A phenylalanine stands out on one strand of this DUF4625 domain-containing protein from a Chitinophagaceae bacterium, at a site otherwise rich in serine, threonine and isoleucine. Facing it is a 75-residue helical minibinder. Every structure and binding effect described here is computed, with nothing measured in the lab.

Target sequence: MRYLVIFLCLAISLSACKKKDTAAPVVRVLSPSNDAGFNSGETFTIAVEVSDNELVQGFSFTRINTTNFGLNSNGIFSTEIYNSPERTVGKQIDTIRFNQTLTKSPGASLKYTYSYSFVVKDAAGNKTGESLRIILP

Starting binder: DNETKEEIVKRLKTKKDNIKSDLKNIRKVLDVIDELEGMGFEELSKKLKKDEKMLQKELPKTIKMYKKAKKKAAQ

Modelled complex:
């Protein structure tokens, strides 16, 4: 009798603990501003605030050189793609800071454009993405 | 302008090869975006899918022009 009551209480507790987090995590770019300009070879810091009502589990980013993306049949498209490793956060809120140094090809006169996607995952598996665009004039 | 038959063939071959390269690069980027379920790249993905469709239409036209130019230069 005691073990049956204890087992039922544990089962009820496990069911309550398995209730899904319905709120998606939040990701906000603190700096730099969208379309911020930097010189080739200049180091700058990206600061991203991540939060969740329960727990932020993972953070990653993807960067794509989007210079000349379009109907440019000259074969000058860049496909430079960087996928960061997933970073374990394990906090309800955090500010993630990391350095970036972006360099034009030697002799390039074109404006370069880099598109970022920051992806945040909570412990329930909800995901949110946020964007940032960086210009090299 | 007085472009030679050989210059026309080279220009069309380069255009054909550039369209093929552009299509390959677009698909590579779209595959990466798809792994992210589009998150943070929604506008870029939409633009690239439009560009892919346009280039897929342009490629057979360019191939036809290139083959015609080769035949003419061989005469």
């Amino acid at each position: 009798m005691r073990y049956l009551v204890i087992f039922l209480c544990l089962a009820i507790s496990l069911s309550a603990c398995k209730k899904k987090d319905t709120a998606a995590p939040v990701v906000r770019v603190l700096s730099p501003s969208n379309d911020a300009g930097f010189n080739s070879g200049e180091t700058f810091t990206i600061a991203v605030e991540v939060s969740d009502n329960e727990l932020v589990q993972g953070f990653s980013f993807t960067r794509i050189n989007t210079t000349n993306f379009g109907l440019n049949s000259n074969g000058i498209f860049s496909t430079e793609i960087y996928n960061s490793p997933e970073r374990t956060v394990g906090k309800q809120i955090d500010t993630i800071r990391f350095n970036q140094t972006l360099t034009k090809s030697p002799g390039a006169s074109l404006k370069y454009t880099y598109s970022y996607s920051f992806v945040v995952k909570d412990a329930a598996g909800n995901k949110t993405g946020e964007s940032l665009r960086i210009i090299l004039p | 302008d007085n472009e030679t038959k050989e210059e026309i063939v080279k220009r069309l071959k380069t255009k054909k090869d550039n369209i093929k390269s552009d299509l390959k690069n677009i698909r590579k980027v779209l595959d990466v975006i798809d792994e992210l379920e589009g998150m943070g790249f929604e506008e870029l993905s939409k633009k690239l899918k439009k560009d892919e469709k346009m280039l897929q239409k342009e490629l057979p036209k360019t191939i036809k022009m290139y083959k015609k130019a080769k035949k003419k230069a061989a005469q």

The binder's first helix runs along target Ser73, Phe77, Thr79 and Ile81. The following loop sets Met39 and Phe41 on the strands around target Ser117, and the second helix covers target Phe69. Each round mutates the parent sequence, meaning the best design so far.

Round 1 puts Asp22→Asn and Phe41→Trp into the parent sequence, and predicted binding drops. Asn22 hydrogen-bonds to the backbone of target Gly75 and Phe77, while Trp41 keeps the old ring's packing and adds bonds to target Ser115 and Tyr116. These apparent gains leave the drop unexplained.

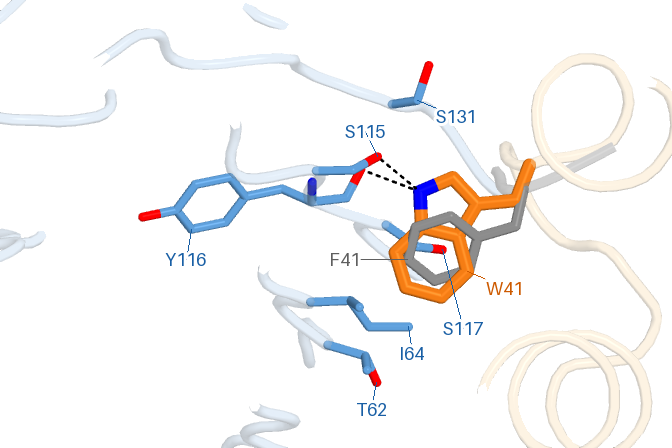
Phe41→Trp, with the old side chain gray, the new one orange, and target residues including Ser115 and Tyr116 blue. The close-ups each come from a single predicted structure, whose polar contacts are dashed; the description keeps to bonds found in a majority of the models.

In round 2, the model says Leu36→Ile, Met39→Lys and Asp51→Val greatly weaken the interface. No reliable bound structure emerges. Met39 rests against target Val119 and Lys127, so a positive charge there may be unwelcome, though its effect isn't isolated.

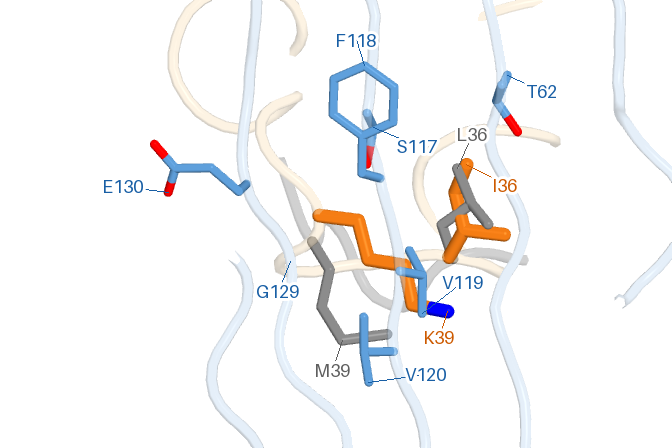
Met39→Lys and Leu36→Ile, overlaid on the parent's pose near target Thr62 and Val119.

Round 3's Asn18→Thr, Val32→Ser and Leu55→His are expected to make an inferior binder. Position 18 loses its hydrogen bond to target Ser73, and position 32 most of its contact with target Ile81. New packing by His55 on target Leu71 apparently cannot compensate.

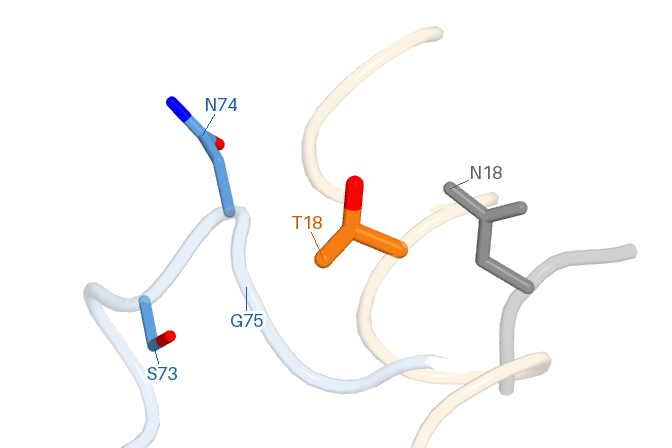
Asn18→Thr beside target Ser73, Asn74 and Gly75.

With Asn18→Gln, Leu36→Thr and Leu44→Met, round 4 impairs modelled binding. Thr36 still meets target Thr62 and Met44 adds target Ile64. The cost may lie in Gln18 losing the bond to target Ser73, or in Val29 leaving target Phe69.

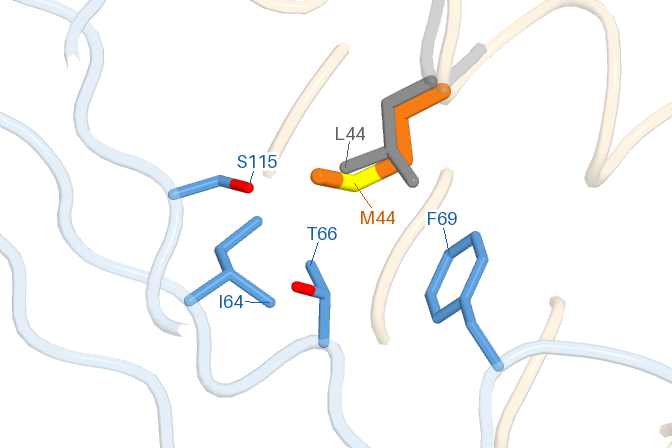
Leu44→Met near target Ile64, Thr66 and Phe69.

Round 5 tests Ile33→Leu alone, and the computed interface is much weaker. Both side chains only graze target Ile64, so contacts don't explain it. Moving the branch point might disturb the binder's own packing.

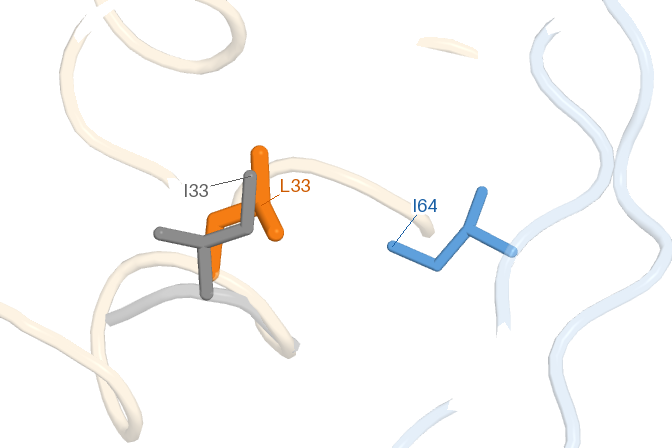
Ile33→Leu next to target Ile64.

Leu44→Asn, in round 6, is predicted to bind on par with the parent sequence. Leucine lies against target Thr66 and Phe69, whereas asparagine just skims Thr66 and Ser115, suggesting that this hydrophobic contact is dispensable.

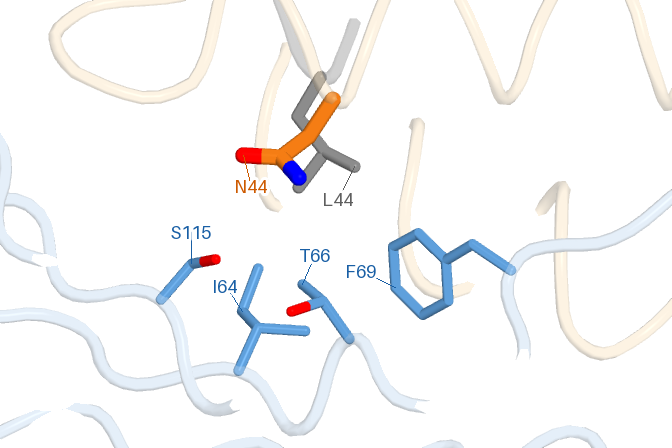
Leu44→Asn with target Thr66, Phe69 and Ser115.

Round 7 swaps in Leu44→Arg and Asp51→Asn, and predicted binding falls sharply. The binder cannot be placed with confidence. Since position 44 accepts a small polar residue, arginine's length or charge is a suspect, but Asn51 could also contribute.

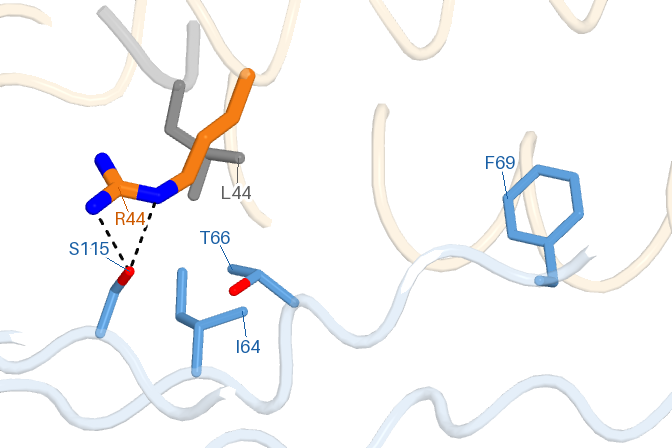
Leu44→Arg with target Ile64, Thr66 and Phe69.

For round 8, the model finds that Asp22→Ala and Leu36→Phe weaken the interface. Ala22 gives up its light contact around target Gly75, and Phe36 sits more loosely on target Thr62 than leucine does. Binder Val29 and Leu48 also leave target Phe69.

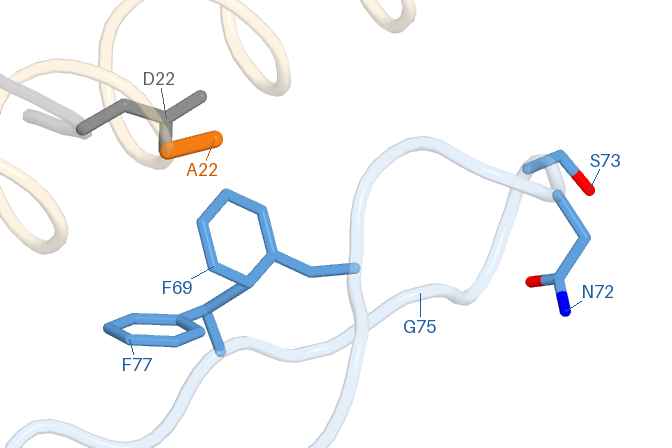
Asp22→Ala near target Ser73, Gly75 and Phe77.

Phe41→Asn and Asp51→Met make round 9's binder far inferior in the prediction. The Phe41 ring spans target Thr62, Ile64 and Ser115 through Ser117, while asparagine offers only a hydrogen bond to Ser117. Losing that cover probably outweighs Met51's new packing on target Gly70 and Phe77.

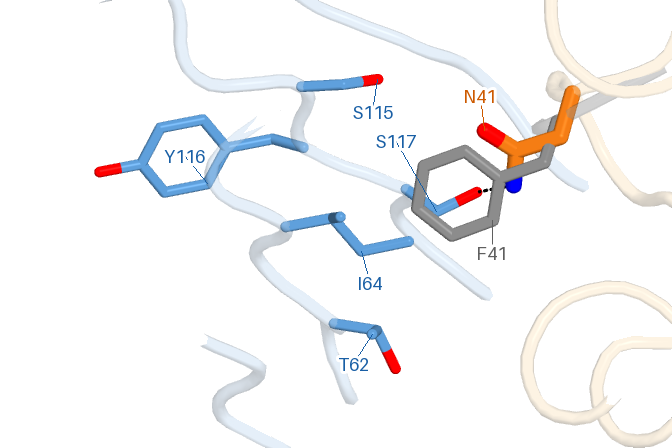
Phe41→Asn over target Thr62, Ile64 and Ser117.

Round 10 introduces Glu37→Pro, which severely impairs computed binding. Glutamate brushes target Lys127, and proline packs against both it and Val119. However, binder Val29 loses target Phe69, hinting that the rigid ring distorts the binder's loop and shifts the adjoining helix.

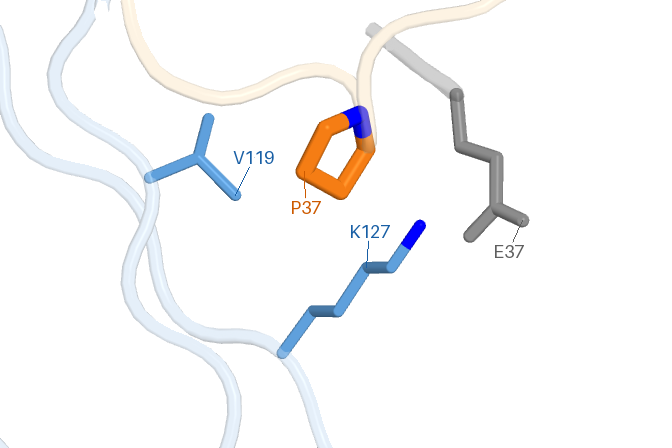
Glu37→Pro beside target Val119 and Lys127.

In round 11, Ile26→Ser and Leu55→Phe leave the modelled interface about as strong as before. Ser26 lets go of target Phe77, and Phe55 only grazes target Gly70 and Leu71. Ile26's contact seems expendable, unless the mutations offset each other.

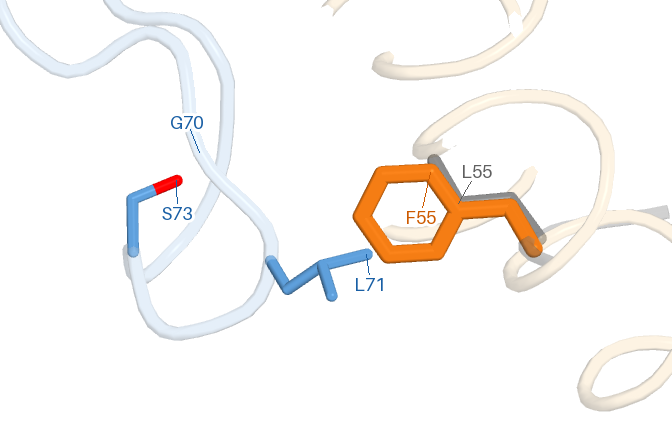
Leu55→Phe near target Gly70, Leu71 and Ser73.

Round 12 combines Asp22→Asn, Phe41→Asp and Asp51→Val, and is expected to bind less well than the parent sequence. Asn22 again bonds to the target backbone, and Val51 makes little contact. Asp41 trades ring packing for hydrogen bonds to target Ser115 and Ser117, while Met39 loses its own bond to Ser117. Polar contacts look like a poor substitute here.

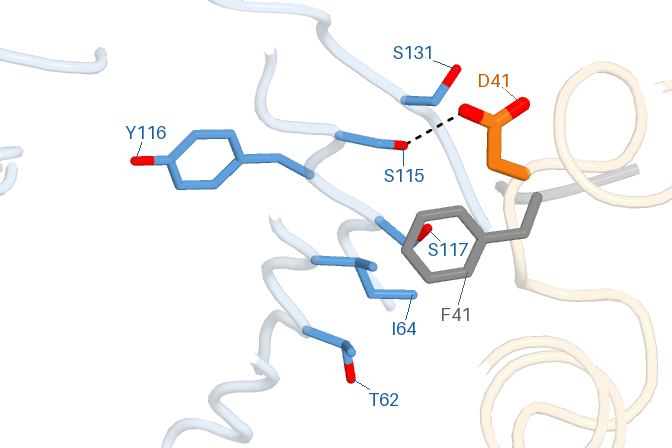
Phe41→Asp with target Ile64, Ser115 and Ser117.

Swapped in for round 13, Asn18→Tyr and Met54→Leu hardly alter predicted binding. Position 54 has no lasting target contact either way. Tyr18 loses the bond to target Ser73, so that loss alone is unlikely to explain rounds 3 and 4.

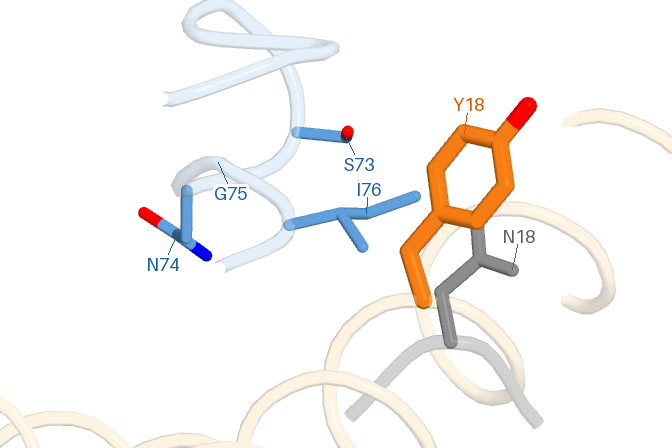
Asn18→Tyr alongside target Ser73 through Ile76.

Round 14 brings Leu36→Asp, Phe41→Trp and Asp51→Gln, which the model says weaken the interface drastically. There is no trustworthy complex to inspect. Burying a carboxylate where leucine meets target Thr62 is one plausible cost.

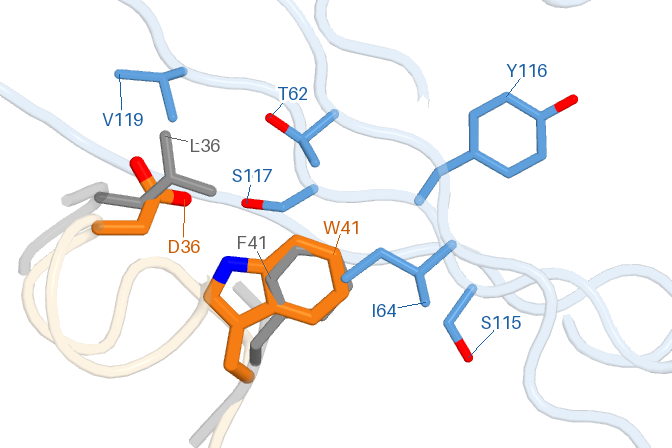
Phe41→Trp and Leu36→Asp near target Thr62, Ser117 and Val119.

Asn18→Pro, Leu36→Tyr and Lys47→Met give round 15 a poorer predicted binder. Tyr36 gains a hydrogen bond to target Asn83, but positions 18 and 47 lose theirs to the backbone of target Ser73 and Phe69. Proline may also strain the first helix.

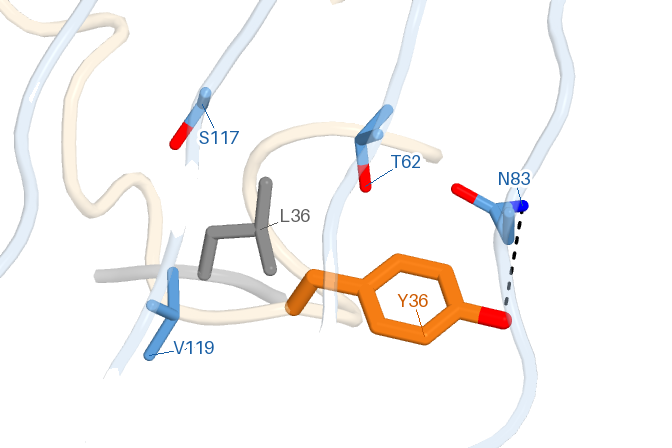
Leu36→Tyr with target Thr62 and Asn83.

Round 16 makes the single mutation Met39→Leu, which boosts computed binding. Leucine keeps the backbone bond to target Ser117 and the packing on Val119 and Lys127, while dropping Thr128. With no added contact to explain the gain, perhaps the less flexible side chain costs less to hold still. This variant becomes the parent sequence.

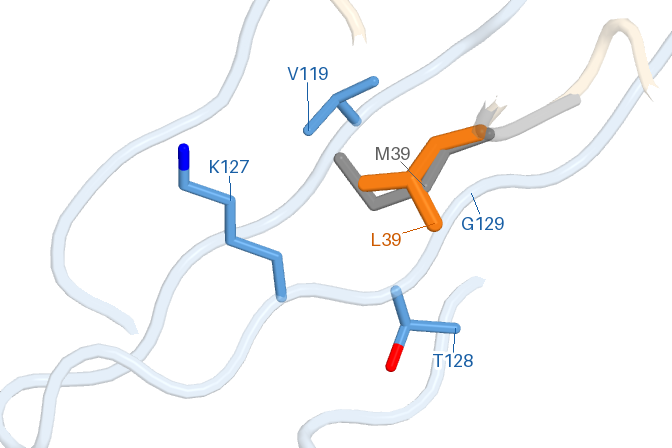
Met39→Leu by target Val119, Lys127 and Thr128.

In round 17, Asn25→Gln and Val29→Ala strengthen the modelled interface. Asn25 scarcely reaches the target in the parent, whereas the longer glutamine lies against target Phe77 and Thr79 and exchanges hydrogen bonds with Thr79. Ala29 surrenders valine's packing but may let the helix settle closer, as binder Lys28 now bonds to Thr79's backbone too. Both mutations carry forward, their separate contributions unknown.

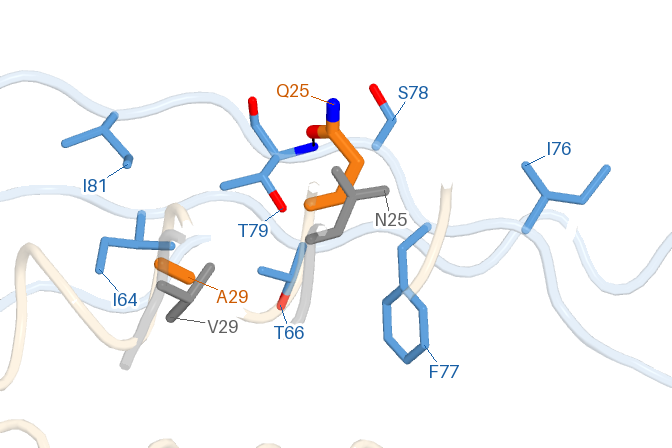
Asn25→Gln and Val29→Ala facing target Ile64, Phe77 and Thr79.

Round 18's Asp22→Ser is expected to bind about as well as the parent sequence. Serine preserves the packing and backbone hydrogen bond that aspartate now makes with target Phe77, so the charge appears unnecessary. The parent stays unchanged.

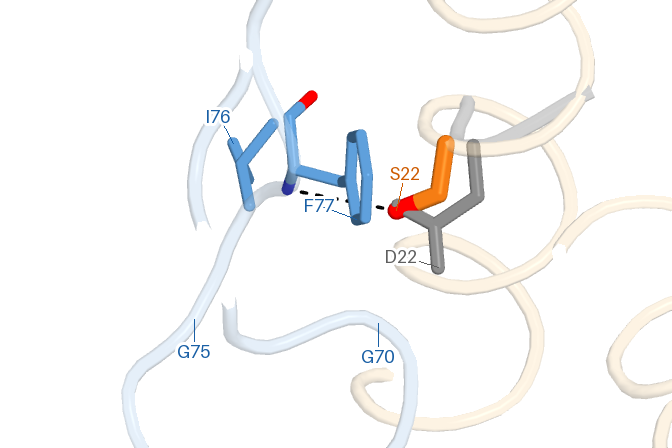
Asp22→Ser near target Gly70, Ile76 and Phe77.

Round 19 joins Asp22→Ser with Ile33→Val and Asp51→Trp, and predicted binding improves. Ser22 bonds to the backbone of target Gly75 and Phe77, and Val33 eases away from target Ile64. Where Asp51 only brushes target Phe77, tryptophan covers both it and Thr66. Serine alone is neutral, so the broad ring is a plausible contributor, though it is never tested separately. All three are kept.

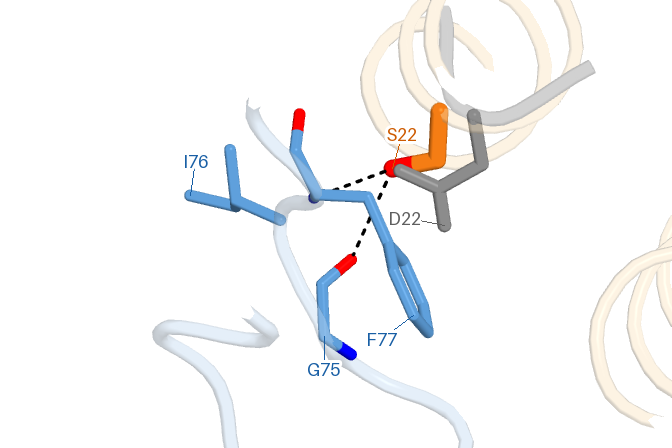
Asp22→Ser beside target Gly75, Ile76 and Phe77.

That design is the overall best, predicted to bind far better than the start. It carries Asp22→Ser, Asn25→Gln, Val29→Ala, Ile33→Val, Met39→Leu and Asp51→Trp.

Final binder: DNETKEEIVKRLKTKKDNIKSSLKQIRKALDVVDELEGLGFEELSKKLKKWEKMLQKELPKTIKMYKKAKKKAAQ

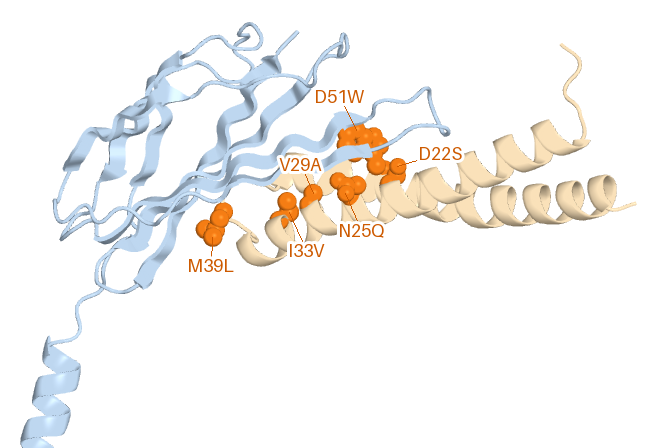
The final complex, with the target pale blue, the binder pale orange and the mutated side chains as orange spheres.

The predictions favor a binder that covers the target's strands with nonpolar side chains and hydrogen-bonds to the backbone at target Gly75, Phe77 and Thr79. Those bonds come from a small polar residue at binder position 22, glutamine at 25 and lysine at 28, with a compact alanine nearby at 29. The cover comes from Leu36 on target Thr62, Leu39 on target Val119 and Lys127, Phe41 between target Ile64 and Ser117, and Trp51 on target Thr66 and Phe77.

Binder positions 18, 26 and 44 each tolerate some loss of contact. Every variant replacing Leu36 or Phe41 fares worse, although always alongside other mutations. The predictions argue most directly against leucine at 33 and proline at 37, and more tentatively against new charges at 36, 39, 41 and 44.